The target is a bacterial Rrf2 family transcriptional regulator, or possibly one domain of it.

Target sequence: MVLRPTHSWRADDMLTTTSEYAIRAVGFLAVYGNGELLKSGDISDSTGIPKRFLQKILNTLKNDGIIDTARGKTGGFRLARQPDDITLFEVINCFEDLNRHAHCPMGAKDCGENKGSTCPMHEQWSATRTSYMSFLRKTTFASFTEENLPFSFHH

Starting binder sequence: SSDEDKRNMRSMITMMKRMMAQFFKKNDPKVAERASRLFSRLEERLKQAKSEQEAFRVFFKALRAFHRLKRRAEAAAGDDDDDDDEDDG

The predicted pose of the binder on its target:
Amino acid sequence: MVLRPTHSWRADDMLTTTSEYAIRAVGFLAVYGNGELLKSGDISDSTGIPKRFLQKILNTLKNDGIIDTARGKTGGFRLARQPDDITLFEVINCFEDLNRHAHCPMGAKDCGENKGSTCPMHEQWSATRTSYMSFLRKTTFASFTEENLPFSFHH
Amino acid sequence: SSDEDKRNMRSMITMMKRMMAQFFKKNDPKVAERASRLFSRLEERLKQAKSEQEAFRVFFKALRAFHRLKRRAEAAAGDDDDDDDEDDG
Repeated sequence: MVLRPTHSWRADDMLTTTSEYAIRAVGFLAVYGNGELLKSGDISDSTGIPKRFLQKILNTLKNDGIIDTARGKTGGFRLARQPDDITLFEVINCFEDLNRHAHCPMGAKDCGENKGSTCPMHEQWSATRTSYMSFLRKTTFASFTEENLPFSFHH
Repeated sequence: SSDEDKRNMRSMITMMKRMMAQFFKKNDPKVAERASRLFSRLEERLKQAKSEQEAFRVFFKALRAFHRLKRRAEAAAGDDDDDDDEDDG
């Protein structure tokens, strides 16, 4: 029996599925690419990203200068910059506006921002969000290894 | 600082623990106890984290558990506004 995740529960609520897939693709290229072109099929198989979805992600990353491409039989995809020159922030920011705030863990209805008072978590959440954004801005893809990649391959 | 970041994340895990324990203590005390043990374990792992990457990984694991428990609590309570007509059962 195949377990199906509910669409209302994500690995973290800070990131969309597209951003998670983008981190997987760039992380895979950083760890396994070794500066060489990899085919989209190999990326899709290893990361679990559906091939059609991956193509859209890679095109966006190319347009933002994160990925290089080449066509033809020997073509494929590779990082356009060294892994230590590519941040988590800039990869995620290709697909969402991180400068707009993510939702409070309690959800908008329970957070007092719109009600003139704050929930018990408001100050800690604000500080944690700021710290997370700082982490994303300073963390590069050079920090990834085979052991800490942000995905598991499953069939 | 890194220490301040870990303190903030740990404080949030502590708050998540208190909220889930309080919510489930009347309705499902076994879930409350299991939640308390889980968040206490995650608090300790966060304190022992040796890198920011590890600290955030632990924190997001806590956040996922919190959202799962919150959905369970909301389903058990029937607290959607559209099902608030209590008398028509």

All structures and effects on binding here are computed, not measured in experiments.

## Round 1: positions 12, 52 and 66

The binder first takes M12->R/E52->A/F66->W. Its M12, in helix 1, rests on the target's M121, Q124, W125 and T128. In helix 3, E52 meets target F135, and F66 meets target M106 and M121.

The predicted effect on binding is strongly unfavorable. No reliable binding pose emerges. A charge or a bulkier ring may fit poorly beside the target's greasy methionines.

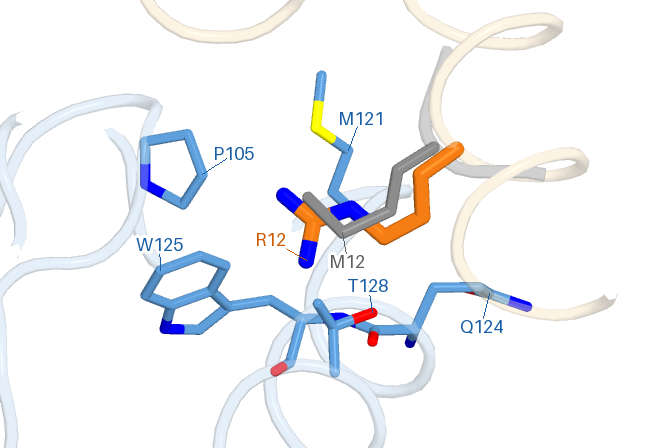
M12->R laid onto the earlier pose near target M121, Q124 and W125, with the old side chain gray, the new one orange and target residues blue. These views use one predicted model apiece and draw its polar contacts as dashes; the text follows the consensus of the predictions, so the two can differ.

## Round 2: positions 19 and 59

Next is M19->G/F59->K. The binder's M19, in helix 1, touches target M106 and M121, while F59, in helix 3, lies against target T128.

Judged against the starting design, the pair weakens predicted binding, and its placement is uncertain. Glycine may loosen the helix, and lysine may bury a charge.

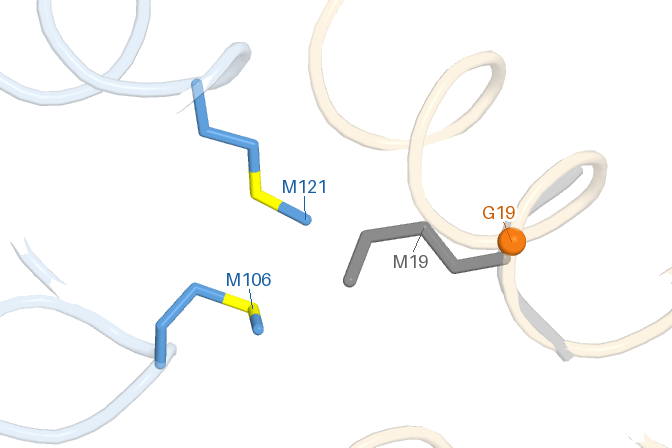
M19->G laid onto the earlier pose beside target M106 and M121.

## Round 3: positions 66 and 70

F66->Y/K70->L alters the binder ring touching target M106 and M121, and a helix 3 lysine that forms a hydrogen bond to M106's backbone and a salt bridge with target D110.

This makes for a worse predicted binder, with no trustworthy pose. Tyrosine's hydroxyl may be unwelcome among methionines, though the two mutations can't be separated here.

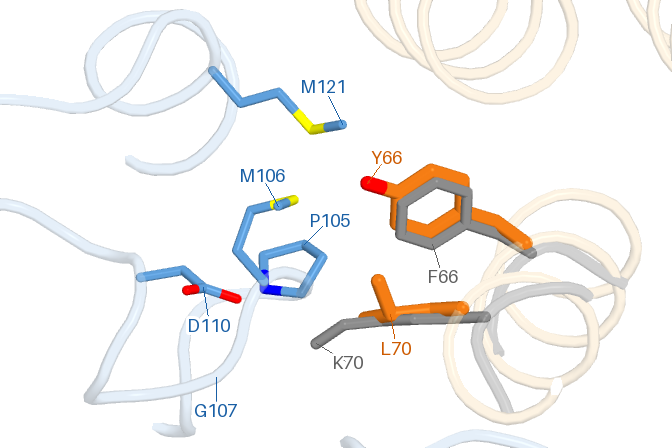
F66->Y/K70->L laid onto the earlier pose near target M106, D110 and M121.

## Round 4: positions 53, 59 and 70

In Q53->K/F59->L/K70->T, the binder's Q53, in helix 3, only grazes target F135 and F144. F59 contacts target T128, and K70 bonds to target M106 and D110.

The set strongly disfavors predicted binding, and the model cannot settle on a pose. A charge near phenylalanines, or less bulk at 59, could contribute.

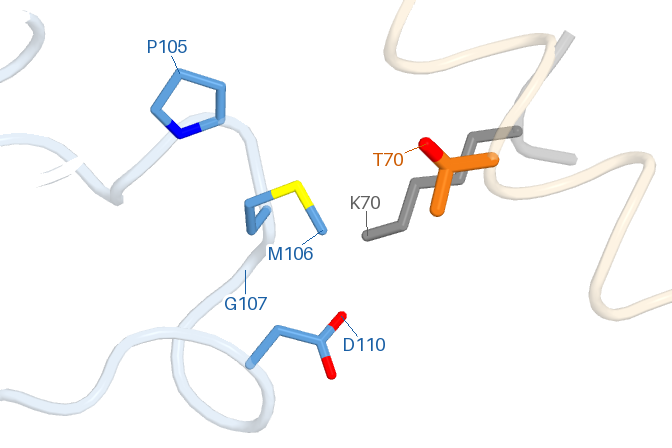
K70->T laid onto the earlier pose near target M106 and D110.

## Round 5: positions 56, 67 and 68

F56->I/H67->M/R68->V falls within helix 3. The binder's F56 nestles against target S131, Y132 and F135, H67 touches target P105, and R68 has no lasting partner.

The computed verdict is strongly unfavorable, with no dependable pose. Isoleucine probably cannot replace a flat ring between aromatic neighbors, and both it and valine are mediocre helix formers.

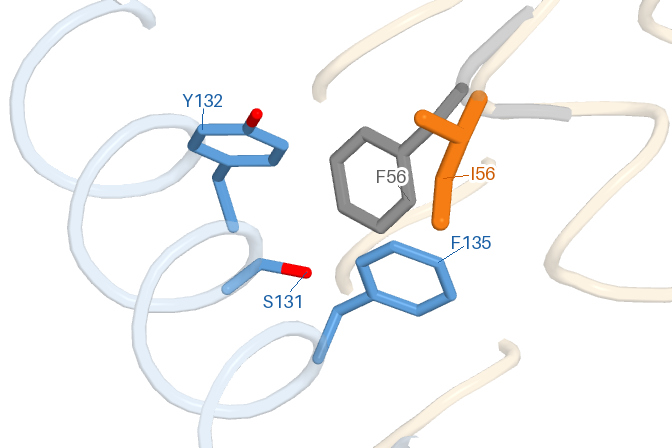
F56->I laid onto the earlier pose beside target S131, Y132 and F135.

## Round 6: positions 59 and 63

F59->Y/L63->V changes binder residues one helical turn apart, which lean on target T128 and P105 respectively.

Compared with the best design so far, still the original, predicted binding drops sharply. The pose is unresolved, but valine's shorter reach or an unpaired tyrosine hydroxyl could spoil the packing.

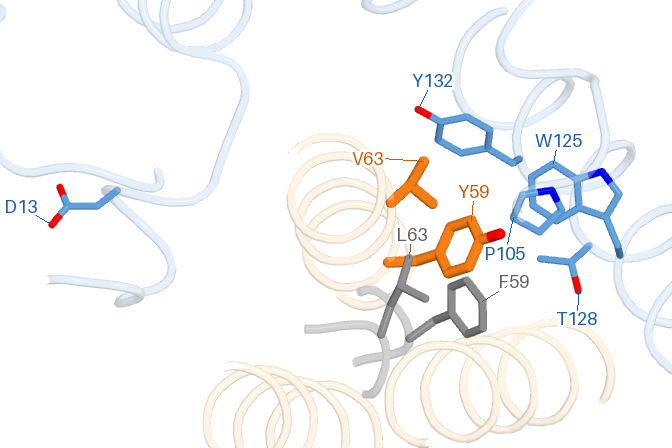
F59->Y/L63->V with target P105, W125 and T128.

## Round 7: positions 63 and 64

L63->F/R64->D replaces the binder's leucine on target P105 and its arginine on target W9.

The result is an essentially unchanged predicted binder, and it is not kept. The pose shifts: F63 meets target H101, C104, P105 and W125, and D64 hydrogen-bonds to H101. The binder's F60 trades target M14 for H101, while its H67 leaves P105. Gains and losses apparently cancel.

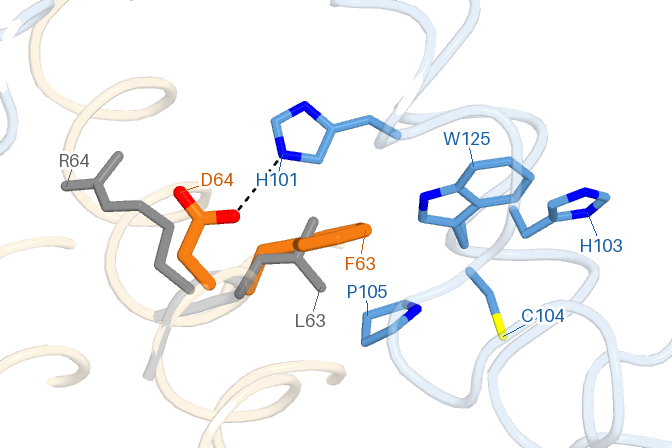
L63->F/R64->D near target H101, C104, P105 and W125, with the old binder laid onto the new pose.

## Round 8: positions 56, 65 and 71

F56->L/A65->G/R71->G swaps the binder ring against target S131, Y132 and F135, plus two helix 3 residues without persistent target contacts.

These mutations heavily disfavor predicted binding and leave no credible pose. Leucine, like isoleucine, may be a poor substitute for the ring, though the glycines could also destabilize the helix.

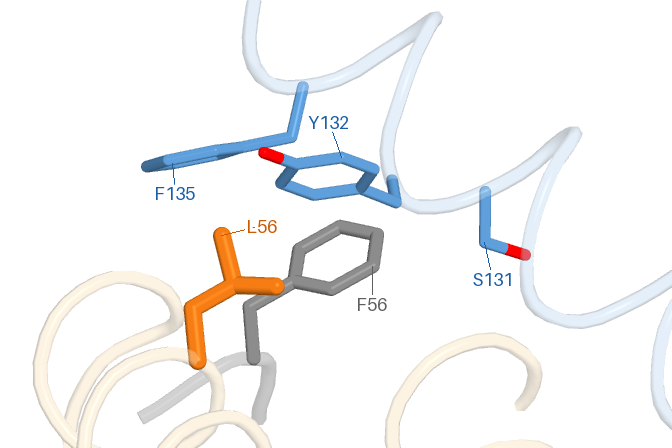
F56->L with target S131, Y132 and F135.

## Round 9: positions 11, 52 and 64

For S11->H/E52->D/R64->I, the binder's S11, in helix 1, brushes target Q124. E52 rests on target F135, and R64 on target W9.

The predicted effect is unfavorable. Without a reliable pose, the contacts offer no explanation.

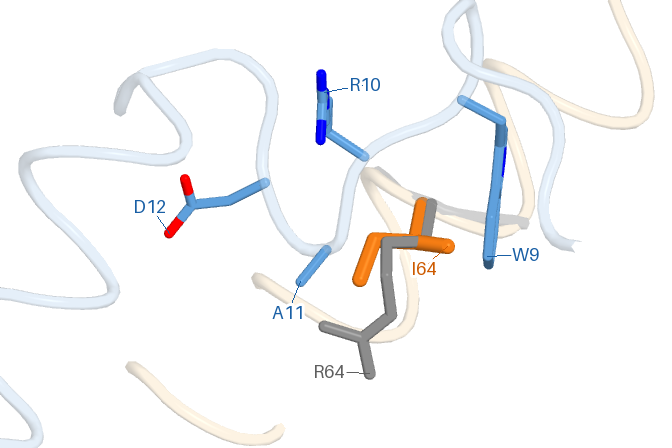
R64->I laid onto the earlier pose near target W9, A11 and D12.

## Round 10: positions 19, 53 and 63

M19->P/Q53->N/L63->K replaces binder residues that touch target M106 and M121, skim target F135 and F144, and cover target P105, respectively.

Relative to the best design so far, predicted binding is greatly diminished, and no clear pose forms. Proline likely disrupts helix 1, while lysine brings charge to a nonpolar contact.

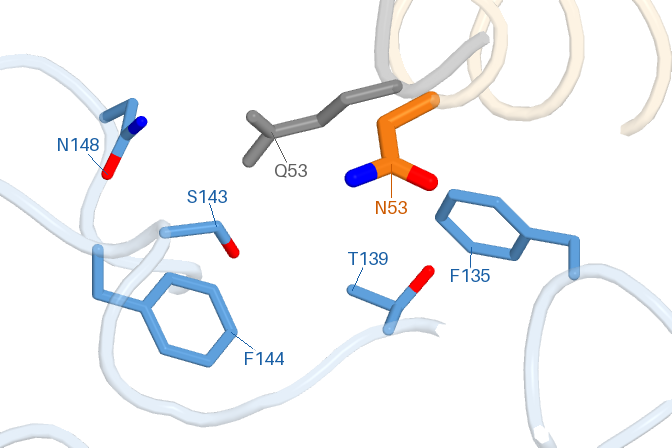
Q53->N laid onto the earlier pose near target F135 and F144.

## Round 11: positions 19 and 67

M19->R/H67->Q changes the binder's methionine on target M106 and M121, and its histidine on target P105.

This makes for a better predicted binder and becomes the best design so far. In a shifted pose, R19 lies along target M106, Q67 only brushes P105, and the binder's M12 leaves target T128. Arginine suits a helix and has a greasy stem, but these contacts don't explain the gain.

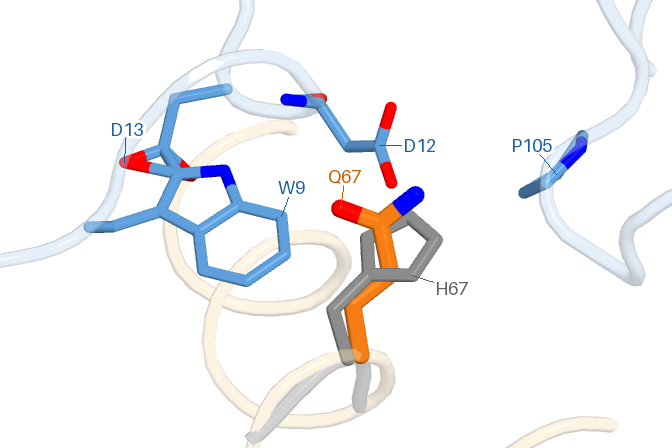
H67->Q near target D12 and P105, with the old binder laid onto the new pose.

## Round 12: positions 51, 53 and 89

Onto that design goes S51->Q/Q53->F/G89->Q. The binder's Q53 now rests on target F135, while loop residues S51 and G89 have no regular partners.

The set favors predicted binding and is carried forward. F53 reaches target L15, I23, L88, F135 and P150, a hydrophobic pocket that plausibly suits a ring better than an amide. Q51 touches target N148 and hydrogen-bonds to its backbone, and Q89 stays free.

The pose moves too. The binder's R57 gains a salt bridge with target E20, F60 reaches target L15, and Q67 meets target A11.

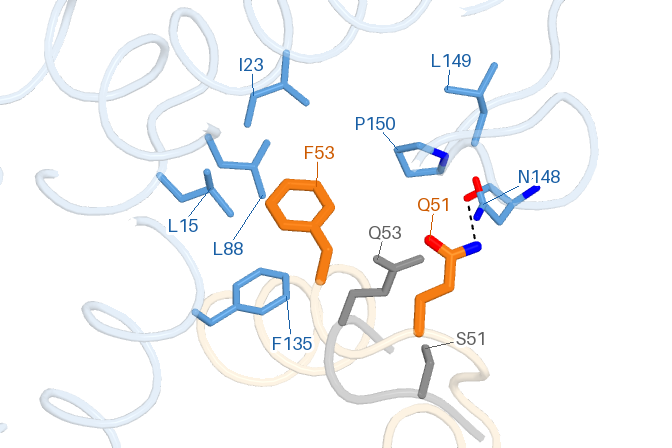
S51->Q/Q53->F with target L15, I23, F135, N148 and P150.

## Round 13: positions 8, 56 and 60

With N8->F/F56->I/F60->V, the binder's N8, in helix 1, starts against target Q124. In helix 3, F56 contacts target S131, Y132 and F135, and F60 contacts target M14, L15 and Y132.

The prediction is strongly unfavorable, with no convincing pose. Removing both rings around Y132 probably hollows out the interface.

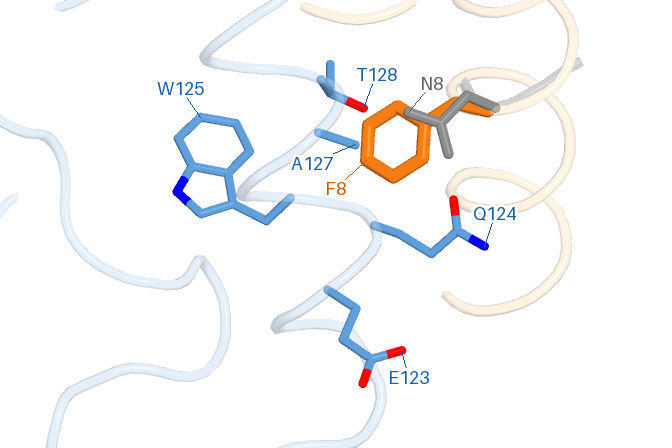
N8->F laid onto the earlier pose near target Q124, A127 and T128.

## Round 14: positions 53, 59 and 85

F53->G/F59->I/D85->H changes the binder ring in the target's L15, I23 and F135 pocket, another on target W125 and T128, and a tail residue without steady contacts.

Against the best design so far, predicted binding weakens. G53 scarcely reaches target F135, I59 keeps only target T128, and H85 stays free. As the pose shifts, the binder's R57, F60 and Q67 lose their round 12 gains. A new salt bridge from binder E52 to target K138 apparently cannot offset the lost packing.

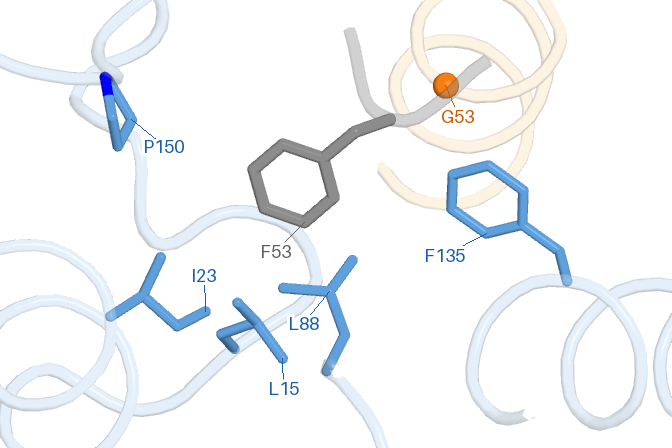
F53->G with target L15, I23, L88, F135 and P150.

## Round 15: positions 52 and 63

In E52->K/L63->P, the binder's E52 lies on target F135, and L63 sits among target A11, P105 and W125.

The pair makes for a far worse predicted binder, whose placement is unreliable. Proline in the middle of helix 3 is the likelier cause, though the charge reversal may contribute.

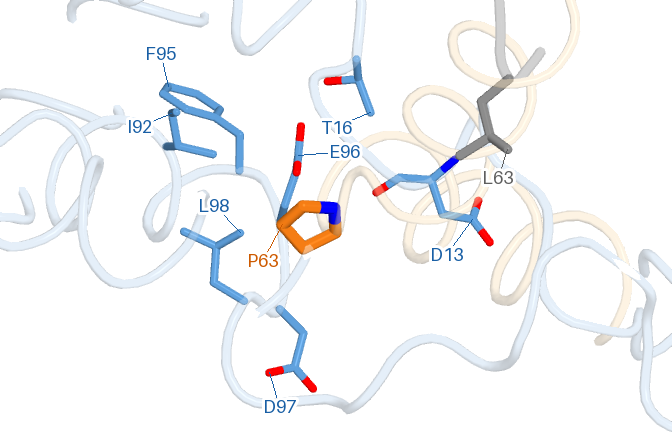
L63->P laid onto the earlier pose, with target D13, T16 and F95.

## Round 16: positions 51, 82 and 87

Q51->N/D82->E/D87->I shortens the binder glutamine bonded to target N148's backbone and changes two tail residues with no stable contacts.

The influence on predicted binding is about neutral, and the set is dropped. None of the new residues holds the target. The N148 bond thus looks dispensable, which points toward F53 as round 12's main contributor.

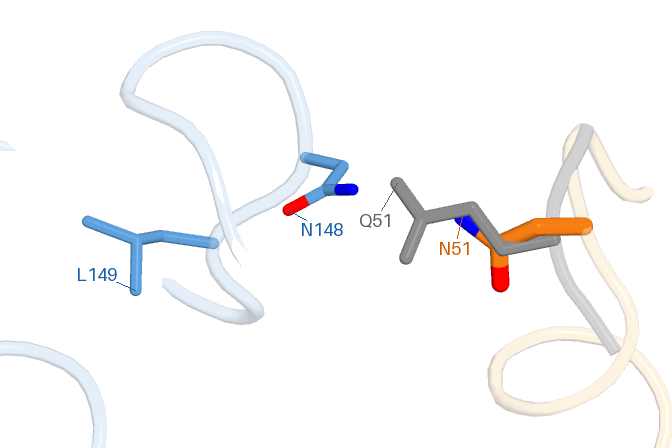
Q51->N with target N148 and L149.

## Round 17: positions 54 and 79

E54->K/D79->H alters two binder acids: E54 in helix 3 grazes target P150, and D79 in the tail grazes target K109.

The computed effect is roughly neutral, so the round 12 design stays. Neither replacement keeps a steady contact, suggesting these positions matter little.

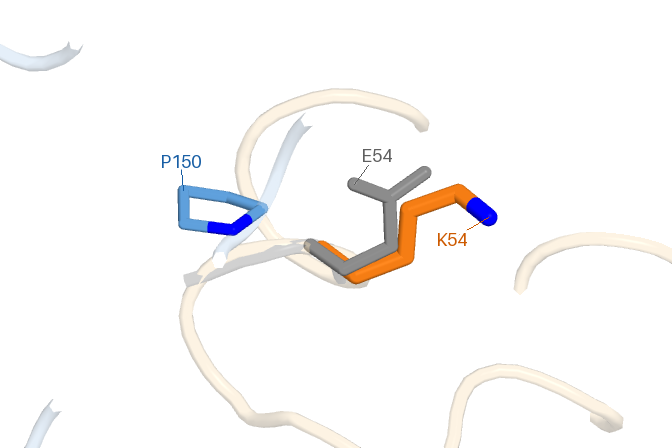
E54->K with target P150.

## Round 18: positions 12 and 70

M12->L/K70->L replaces the binder's methionine, now on target M121, Q124, W125 and T128, and the lysine that touches target M106 and bonds to its backbone.

Judged against the best design so far, the pair improves predicted binding and is kept. L12 contacts target M106, M121 and Q124, while L70 only skims target P105, M106 and G107. The binder's M16 and L63 gain M106 as R19 leaves it, and Q67 settles on P105.

Nonpolar packing around M106 may explain the gain. K70->L also appeared in round 3's loss, so its effect may depend on its companions.

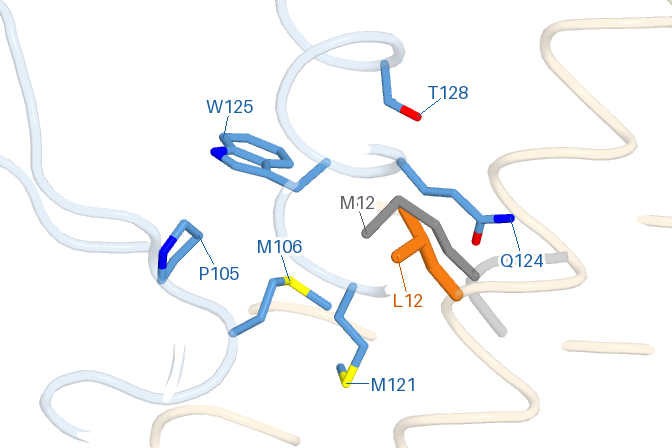
M12->L with target M106, M121, Q124 and W125.

## What the target wants

The best design overall combines rounds 11, 12 and 18, and is predicted to bind far better than the start, with a confidently modelled interface.

Final binder sequence: SSDEDKRNMRSLITMMKRRMAQFFKKNDPKVAERASRLFSRLEERLKQAKQEFEAFRVFFKALRAFQRLLRRAEAAAGDDDDDDDEDDQ

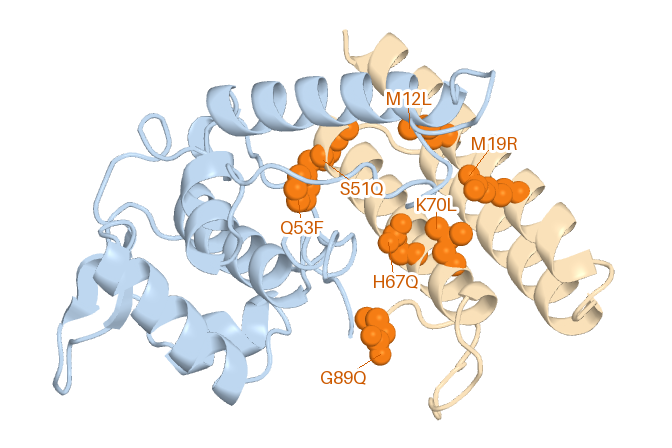
The final complex, with the target pale blue, the binder pale orange and side chains that differ from the start as orange spheres.

The predictions favor a hydrophobic face on helix 3, though mutations always came in groups, so individual preferences are inferred. The binder's F53 fills the pocket at target L15, I23, F135 and P150. F56 and F60 flank target Y132, and F59 covers target W125 and T128. Every variant replacing one of these phenylalanines fared worse.

Around target P105, M106 and M121, the predictions favor nonpolar side chains: binder L12, M15, M16, L63 and F66. Position 63 also tolerates phenylalanine, at least alongside D64.

Polar residues complete the modelled interface. Binder R19 and R57 form salt bridges with target D110 and E20, D5 and S11 hydrogen-bond to target S131 and Q124, and R64 and Q67 bond to the target's backbone at M14 and P105.

The predictions argue against shrinking the rings, enlarging F66, adding charge at binder positions 12, 59 or 63, and putting proline or glycine in the contacting helices. The acidic tail seems to offer little to gain.